The target is a pentapeptide repeat-containing protein from Flavobacteriaceae, or possibly one domain of it: MNDSENKTISEFISAYKNGQRKFANWNFNEDNSVEGLDLQNIHFEECFLFLNLRNTNLANAKFITCNIKTADFRGANMTNAIIKNCRVEGVMFKGAITDQLVFKENYCHSTTVGQDDFETFFKETDID

The starting binder is a nanobody of 112 residues: EVQLVESGGGLVQAGGSLRLSCVASGIILSRSINAWYRQPPGNERDWVATILKERLTYADSVKGRFTVSRDNAKNTLYLQMNSLEPEDTATYYCWDDRNRIWGQGTLVTVSS

Predicted structure:
């Protein structure tokens, strides 16, 4: 499925609870929240994820070719997560667990950013 | 108070130069990725330049004419604009990525 879709947050949560782990072409904005939910092993591909992921369990999650601009990962468990080929302007990670997080070939204001930049510019923010 | 304030805009003839400044308060620019954007009249904001530590990147339309820089002691981001063309007419905005904040903008008008 290559088309971007606006599906409800309720439909997303229901799909995950029913065992779905790969979510392609889903579109959420900053009014949407999955704060505190268990979303381990989830795989987002070609999604727009401008949403509240605070304190979410995202262990082993994959964000591949997504626009995650302004996504809020504060306090999330992102152990072994992968963020690759994503737009990452303004994302927040304060308090997140980022052990073994792979941050690779991402884009911030038309500048390619990688693992070394993650520690310097993304891992902690001044915004609470 | 957290804010970014741009200045240095104005009317200039084609071929001229301007230097824009963006002074930050309440945040530290050097801890972040900073960028300049511009919004031509009736259009959306377009990316102009990014500074990330010592890495500088530019939109193709401004390469060789514009230079982004930062004075960390003054907590100020600069955009030196040379060889201005009428197509450079826009409101120029600075952005701090870590704090997700825009400045208020400064208008640059380049006359023929």
């Amino acid at each position: 499925m290559n088309d971007s879709e606006n599906k409800t947050i309720s439909e997303f949560i229901s799909a995950y609870k029913n065992g779905q782990r790969k979510f392609a072409n889903w579109n959420f904005n900053e009014d949407n929240s999955v704060e505190g939910l268990d979303l381990q092993n989830i795989h987002f591909e070609e999604c727009f994820l401008f949403l509240n992921l605070r304190n979410t369990n995202l262990a082993n999650a994959k964000f591949i070719t997504c626009n995650i601009k302004t996504a809020d990962f504060r306090g999330a468990n992102m152990t072994n997560a992968i963020i690759k080929n994503c737009r990452v302007e303004g994302v927040m990670f304060k308090g997140a667990i980022t052990d073994q997080l792979v941050f690779k070939e991402n884009y911030c204001h038309s500048t390619t950013v990688g693992q070394d930049d993650f520690e310097t510019f993304f891992k902690e923010t001044d915004i609470d | 108070e957290v804010q970014l304030v741009e200045s240095g805009g104005g009317l200039v003839q084609a071929g001229g130069s301007l230097r824009l400044s963006c002074v930050a308060s309440g945040i530290i620019l050097s801890r972040s990725i900073n960028a300049w954007y511009r919004q031509p009249p009736g259009n959306e904001r377009d990316w102009v330049a990014t500074i990330l530590k010592e890495r500088l990147t530019y939109a193709d339309s401004v390469k060789g004419r514009f230079t982004v820089s930062r004075d960390n002691a003054k907590n100020t981001l600069y955009l030196q604009m040379n060889s201005l063309e009428p197509e450079d007419t826009a409101t120029y905005y600075c952005w701090d990525d870590r704090n997700r904040i825009w400045g208020q903008g400064t208008l640059v008008t380049v006359s023929s």

Residues are numbered sequentially along each chain, not by an antibody scheme. Every structure and outcome described here is computed rather than measured.

The site centres on target H109, a loop residue surrounded by binder A35, Y37, W47, T50, W95 and D97. On one side, CDR1 and CDR2 meet the target's strand residues C108, T111 and T112 and its helical residues D117, F121 and F122. On the other, CDR3 reaches the target loops bearing T70, E89, G90 and M92, as well as the C-terminal tail. Each mutant is made from the best design so far, called the template, and compared with it.

Should R31K be made in CDR1, recognition of the target is predicted to continue essentially unaltered. Arginine and lysine both only graze target T120 and F121, so exchanging one positive side chain for another probably disturbs little.

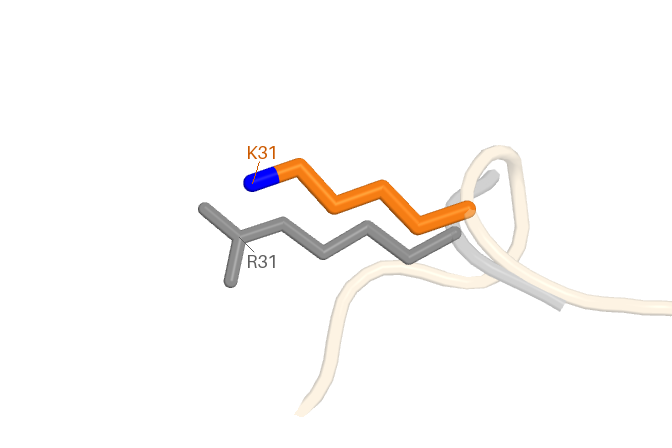
R31K, with the old side chain gray and the new one orange; target residues, blue in the close-ups, are here too distant to be drawn. In every panel, a dashed line is a polar contact in that particular model; some don't hold up in repeat predictions, and the text doesn't count them.

For the R100Y mutant in CDR3, the predicted strength of binding shrinks. The arginine lies against target T70, G90, M92 and I127, whereas tyrosine keeps only G90, and binder D97 also loses its contact with target E89. A rigid ring seems less able to follow this surface than a long, flexible chain.

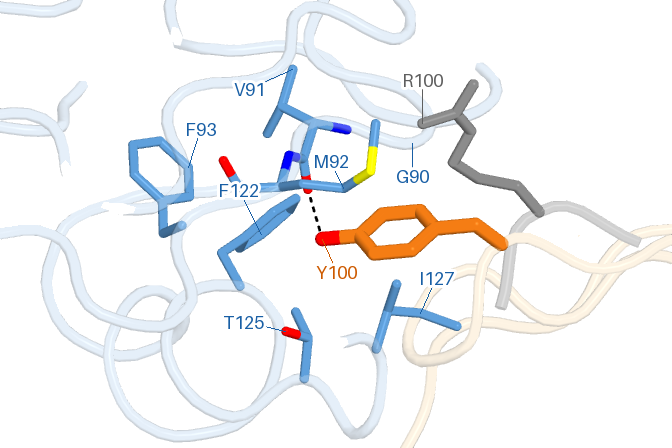
R100Y among target residues including G90, M92, F122 and I127.

The mutant combining R31N and R100Q is assessed next, and its modelled binding is far weaker than the template's. It cannot be placed reliably on the target, so its contacts are unknown. Both changes remove a positive charge. The broader contacts of binder R100 make its replacement the likelier cause, but the two are not separated.

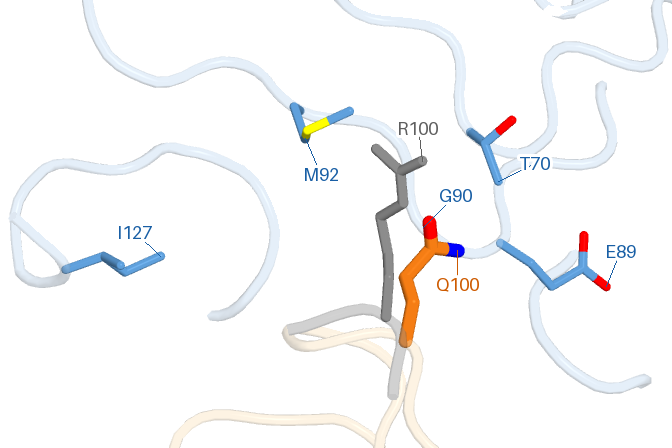
R100Q beside target T70, E89, G90, M92 and I127.

If S32M and I33Y are made in CDR1, the binder is expected to bind far worse. In the template, S32 merely brushes target F121, while I33 nestles against target C108, F121 and F122. The mutant has no dependable binding geometry. Tyrosine may be too bulky for this hydrophobic patch, although the methionine could also contribute.

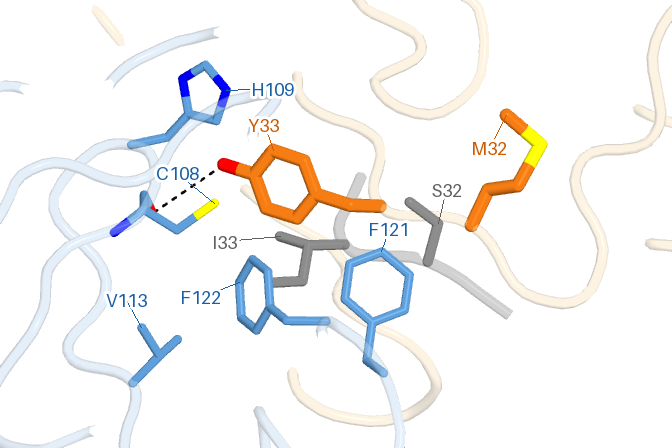
S32M and I33Y with target C108, H109, V113, F121 and F122.

Together, L52V and R55K in CDR2 are predicted to render the binder more potent than the template. Valine keeps the leucine's contact with target F121 and adds target T111. Lysine preserves the hydrogen bond to the backbone of target T112, though here it lacks the arginine's salt bridge to target D117. Binder T50 also comes to rest against target H109, suggesting that the smaller side chains let CDR2 settle closer. Neither change can be credited alone, and both enter the template.

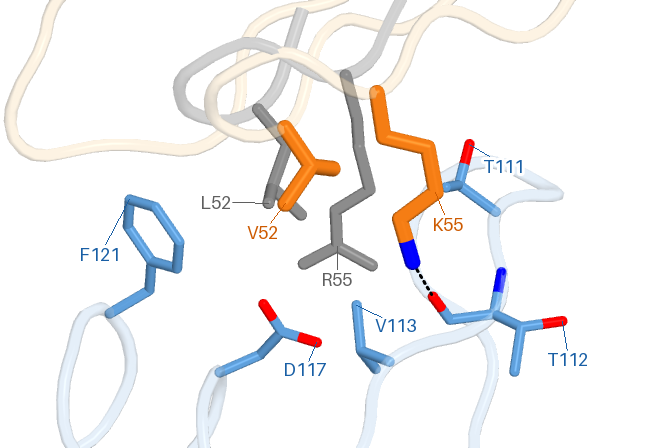
L52V and R55K near target T111, T112, V113, D117 and F121.

Should R31K be made in this new template, predicted recognition again stays about the same. Either side chain only skims target F121. A hydrogen bond appears between binder K53 and target T120, but it brings no evident benefit, and R31 is retained.

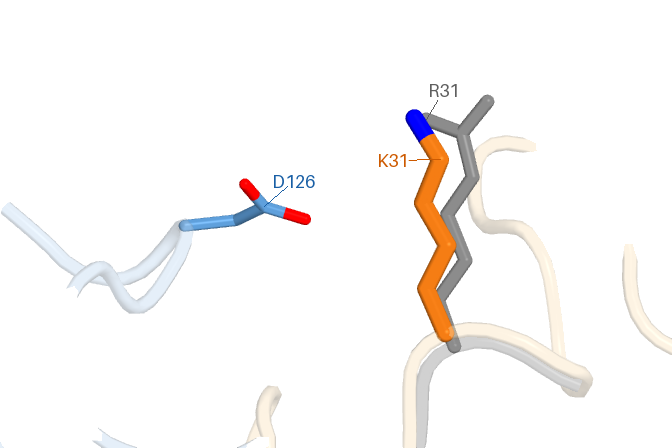
R31K with target D126.

For the D97Y mutant in CDR3, computed binding strength falls sharply. The aspartate touches target E89 and H109 and forms hydrogen bonds with H109 and the backbone of target G90. With tyrosine, no trustworthy arrangement emerges. A large aromatic group probably cannot reproduce the polar contacts of a compact carboxylate in this space.

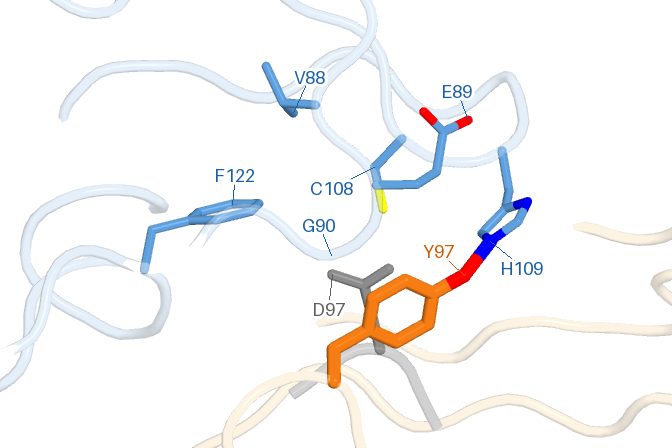
D97Y amid target V88, E89, G90, C108, H109 and F122.

In the case of K55D in CDR2, predicted binding is far weaker than that of the template. The lysine forms a hydrogen bond to the backbone of target T112, while the mutant's placement is uncertain. Aspartate is shorter, cannot donate such a bond from its side chain, and may be repelled by nearby target D117.

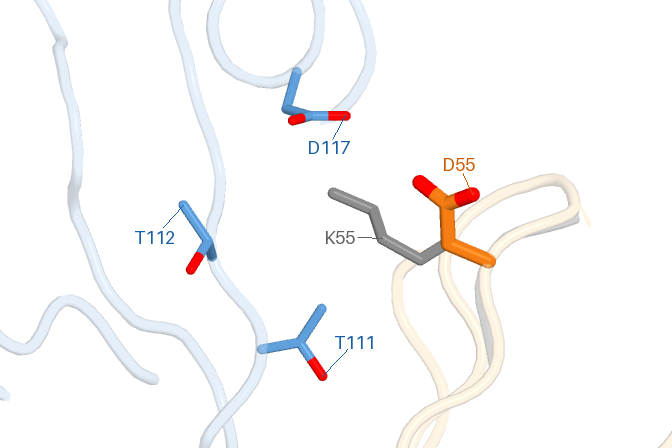
K55D beside target T111, T112 and D117.

If I33T is made, the binder is expected to bind much worse. The isoleucine's fit against target C108, F121 and F122 gives way to a poorly defined complex. Threonine is similarly branched but smaller and more polar, so it presumably fills this nonpolar patch less well.

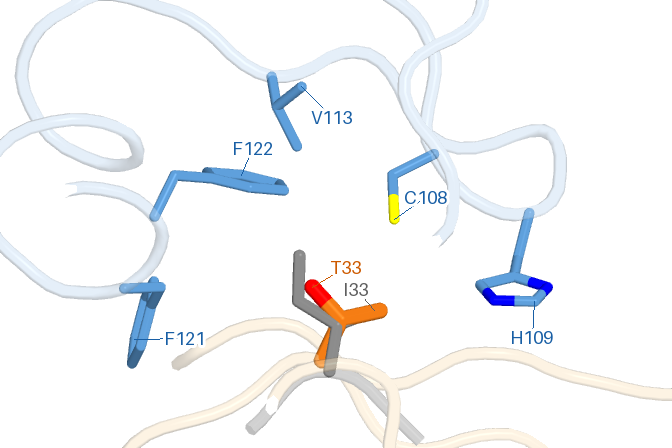
I33T with target C108, H109, V113, F121 and F122.

N99K in CDR3 is predicted to make the binder more potent. The asparagine has no consistent partner in this template, whereas lysine forms a hydrogen bond to the backbone of target D126. Neighbouring binder R98 trades its bond to the backbone of target E124 for one to that of V91, and gains contact with target F122. A longer, positive side chain plausibly suits the target's acidic tail. N99K is carried forward.

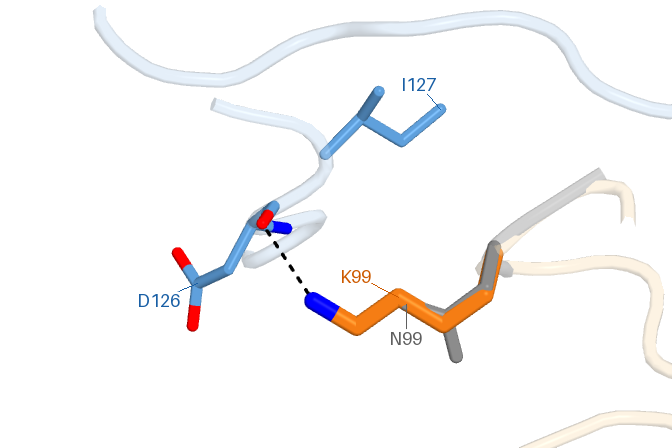
N99K next to target D126 and I127.

Should T57P in CDR2 and R100F in CDR3 be made together, predicted recognition deteriorates greatly. Proline still touches target T111 but loses the threonine's hydrogen bond to it. Phenylalanine keeps target T70 and G90 while giving up M92 and I127, although binder K99 now meets I127. Either change, or both, could account for the decline.

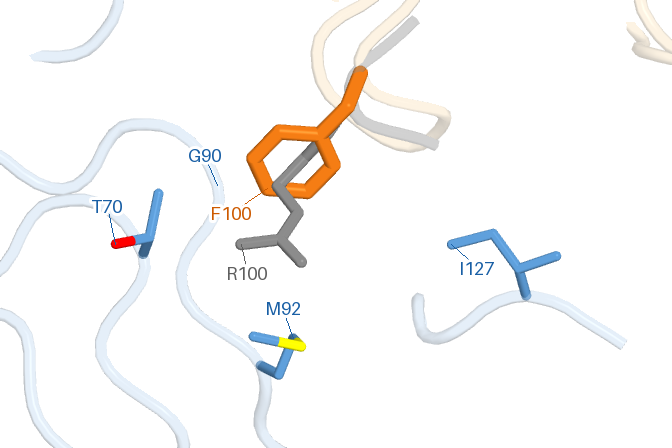
R100F beside target T70, G90, M92 and I127.

For the mutant carrying T50S and K55L in CDR2, modelled binding strength drops steeply. In the current template, T50 bonds to the backbone of target H109 and lies against H109 and T111, while K55 bonds to the backbone of target T112 and now shows a salt bridge to D117. The mutant cannot be positioned with confidence. Serine lacks a methyl group for packing, and leucine has neither charge nor a polar tip, so both losses may matter.

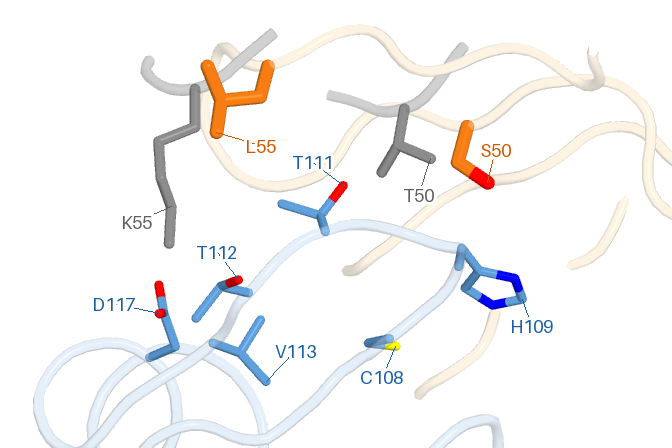
T50S and K55L among target residues including H109, T111, T112 and D117.

W95H in CDR3 is assessed next, and its predicted binding is stronger than the template's. Tryptophan both touches target H109 and forms a hydrogen bond with it, whereas histidine only touches it. The salt bridge from binder K55 to target D117 also disappears, as does the contact of binder R100 with target I127. These losses do not explain the gain, though a smaller ring might ease crowding around H109. W95H joins the template.

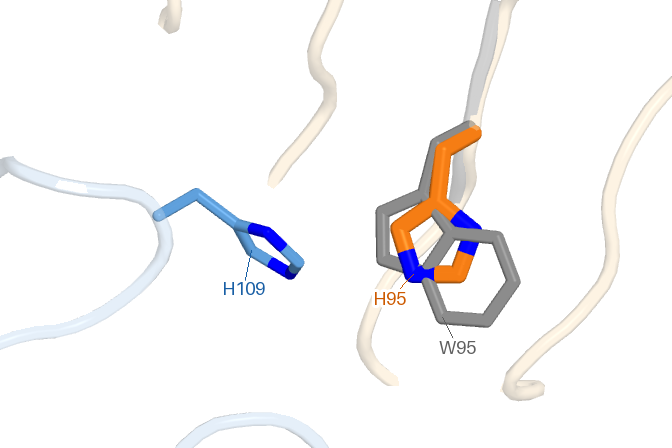
W95H beside target H109.

If R100W is made, the binder is expected to bind far worse. Tryptophan retains the arginine's contacts with target T70 and G90 but not with M92. Tyrosine and phenylalanine also lose M92, which suggests that the reach of arginine, and perhaps its charge, matters more here than aromatic surface.

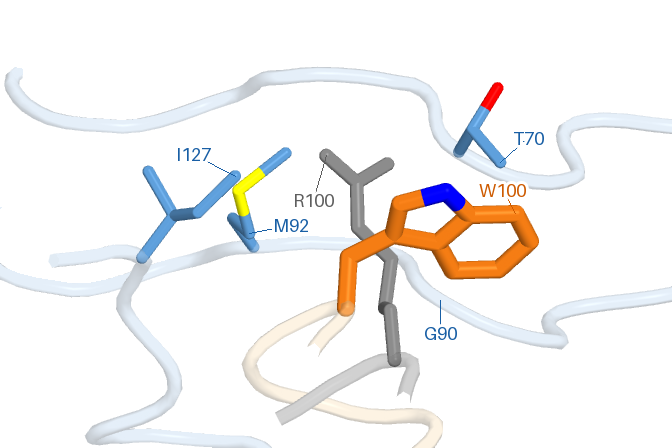
R100W with target T70, G90, M92 and I127.

I28Y and I33D in CDR1 are together predicted to leave the binder much less potent. Binder I28 has no persistent target contact, I33 sits against target C108, F121 and F122, and the mutant finds no reliable orientation. Burying a carboxylate in that hydrophobic patch is the more plausible cause, although an effect of I28Y cannot be excluded.

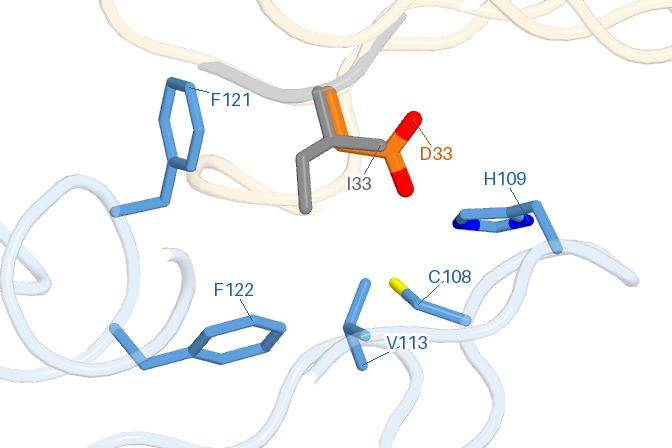
I33D, superimposed on the template's pose, with target C108, H109, V113, F121 and F122.

Should I33V be made, computed recognition deteriorates severely. Valine is nonpolar and only one carbon smaller than isoleucine, yet the complex is no longer well defined. Taken with I33T, this suggests that the patch formed by target C108, F121 and F122 requires a close steric fit as well as hydrophobicity.

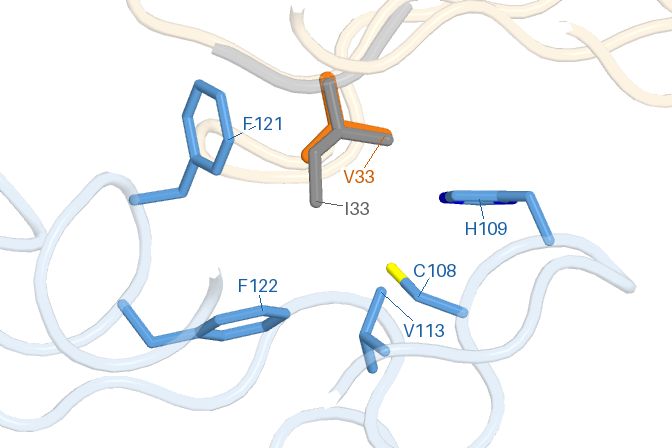
I33V, overlaid on the template's pose, near target C108, H109, V113, F121 and F122.

For the T50Q mutant, predicted binding strength shrinks greatly. The threonine fits against target H109 and T111 while bonding to the H109 backbone, and no dependable contacts can be assigned to the glutamine. Although it can also form hydrogen bonds, glutamine is probably too long for this confined position.

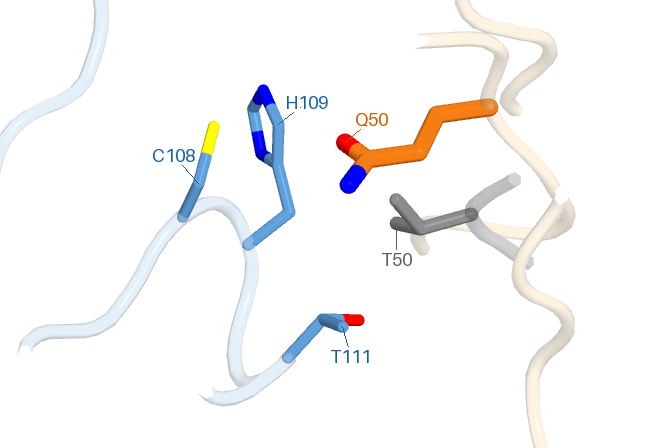
T50Q beside target C108, H109 and T111.

In the case of G26S in CDR1, modelled binding is far weaker than that of the template. The glycine makes no stable contact with the target and the mutant's placement is unresolved, so contacts offer no explanation. Glycine may permit a backbone conformation that CDR1 needs.

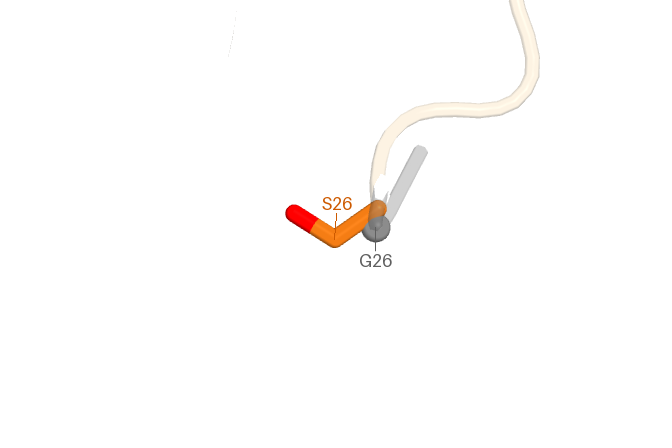
G26S, laid onto the template's pose, with no target residue near enough to be drawn.

The best design overall carries L52V, R55K, W95H and N99K. Its interface is modelled with confidence, and it is predicted to bind far better than the starting nanobody. Its sequence is: EVQLVESGGGLVQAGGSLRLSCVASGIILSRSINAWYRQPPGNERDWVATIVKEKLTYADSVKGRFTVSRDNAKNTLYLQMNSLEPEDTATYYCHDDRKRIWGQGTLVTVSS

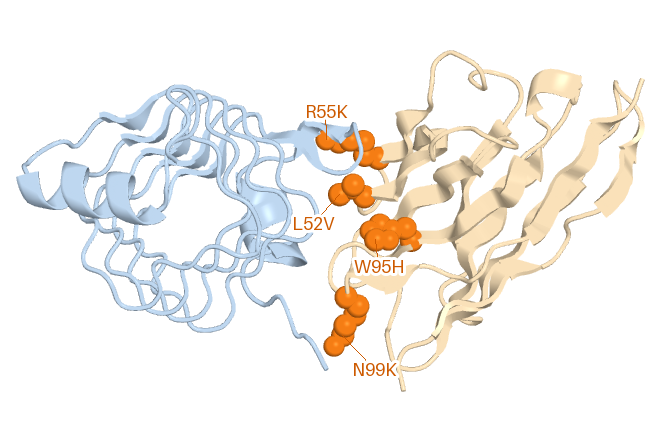
The final complex, with the target pale blue, the binder pale orange and the side chains that differ from the start as orange spheres.

The predictions favor a binder that encloses target H109, with A35 and H95 lying against it and Y37, W47, T50 and D97 supplying hydrogen bonds. Compact polar side chains appear to suit the positions varied here: threonine at 50, aspartate at 97, and histidine rather than tryptophan at 95. The target's hydrophobic patch of C108, F121 and F122 is best served by isoleucine at binder position 33, and its surface of T70, G90 and M92 by arginine at 100.

Along target T111 and T112, the favored binder pairs V52 with K55 and keeps the hydrogen-bonding T57. Toward the target's C-terminus, binder R98 engages F121, F122 and T125, and lysine is preferred at 99, although its bond to target D126 does not persist in the final model. Peripheral binder position 31 accepts either arginine or lysine. The predictions argue against aromatic residues at binder positions 97 and 100, a negative charge at 55, a longer side chain at 50, even a conservative replacement of I33, and loss of the glycine at 26.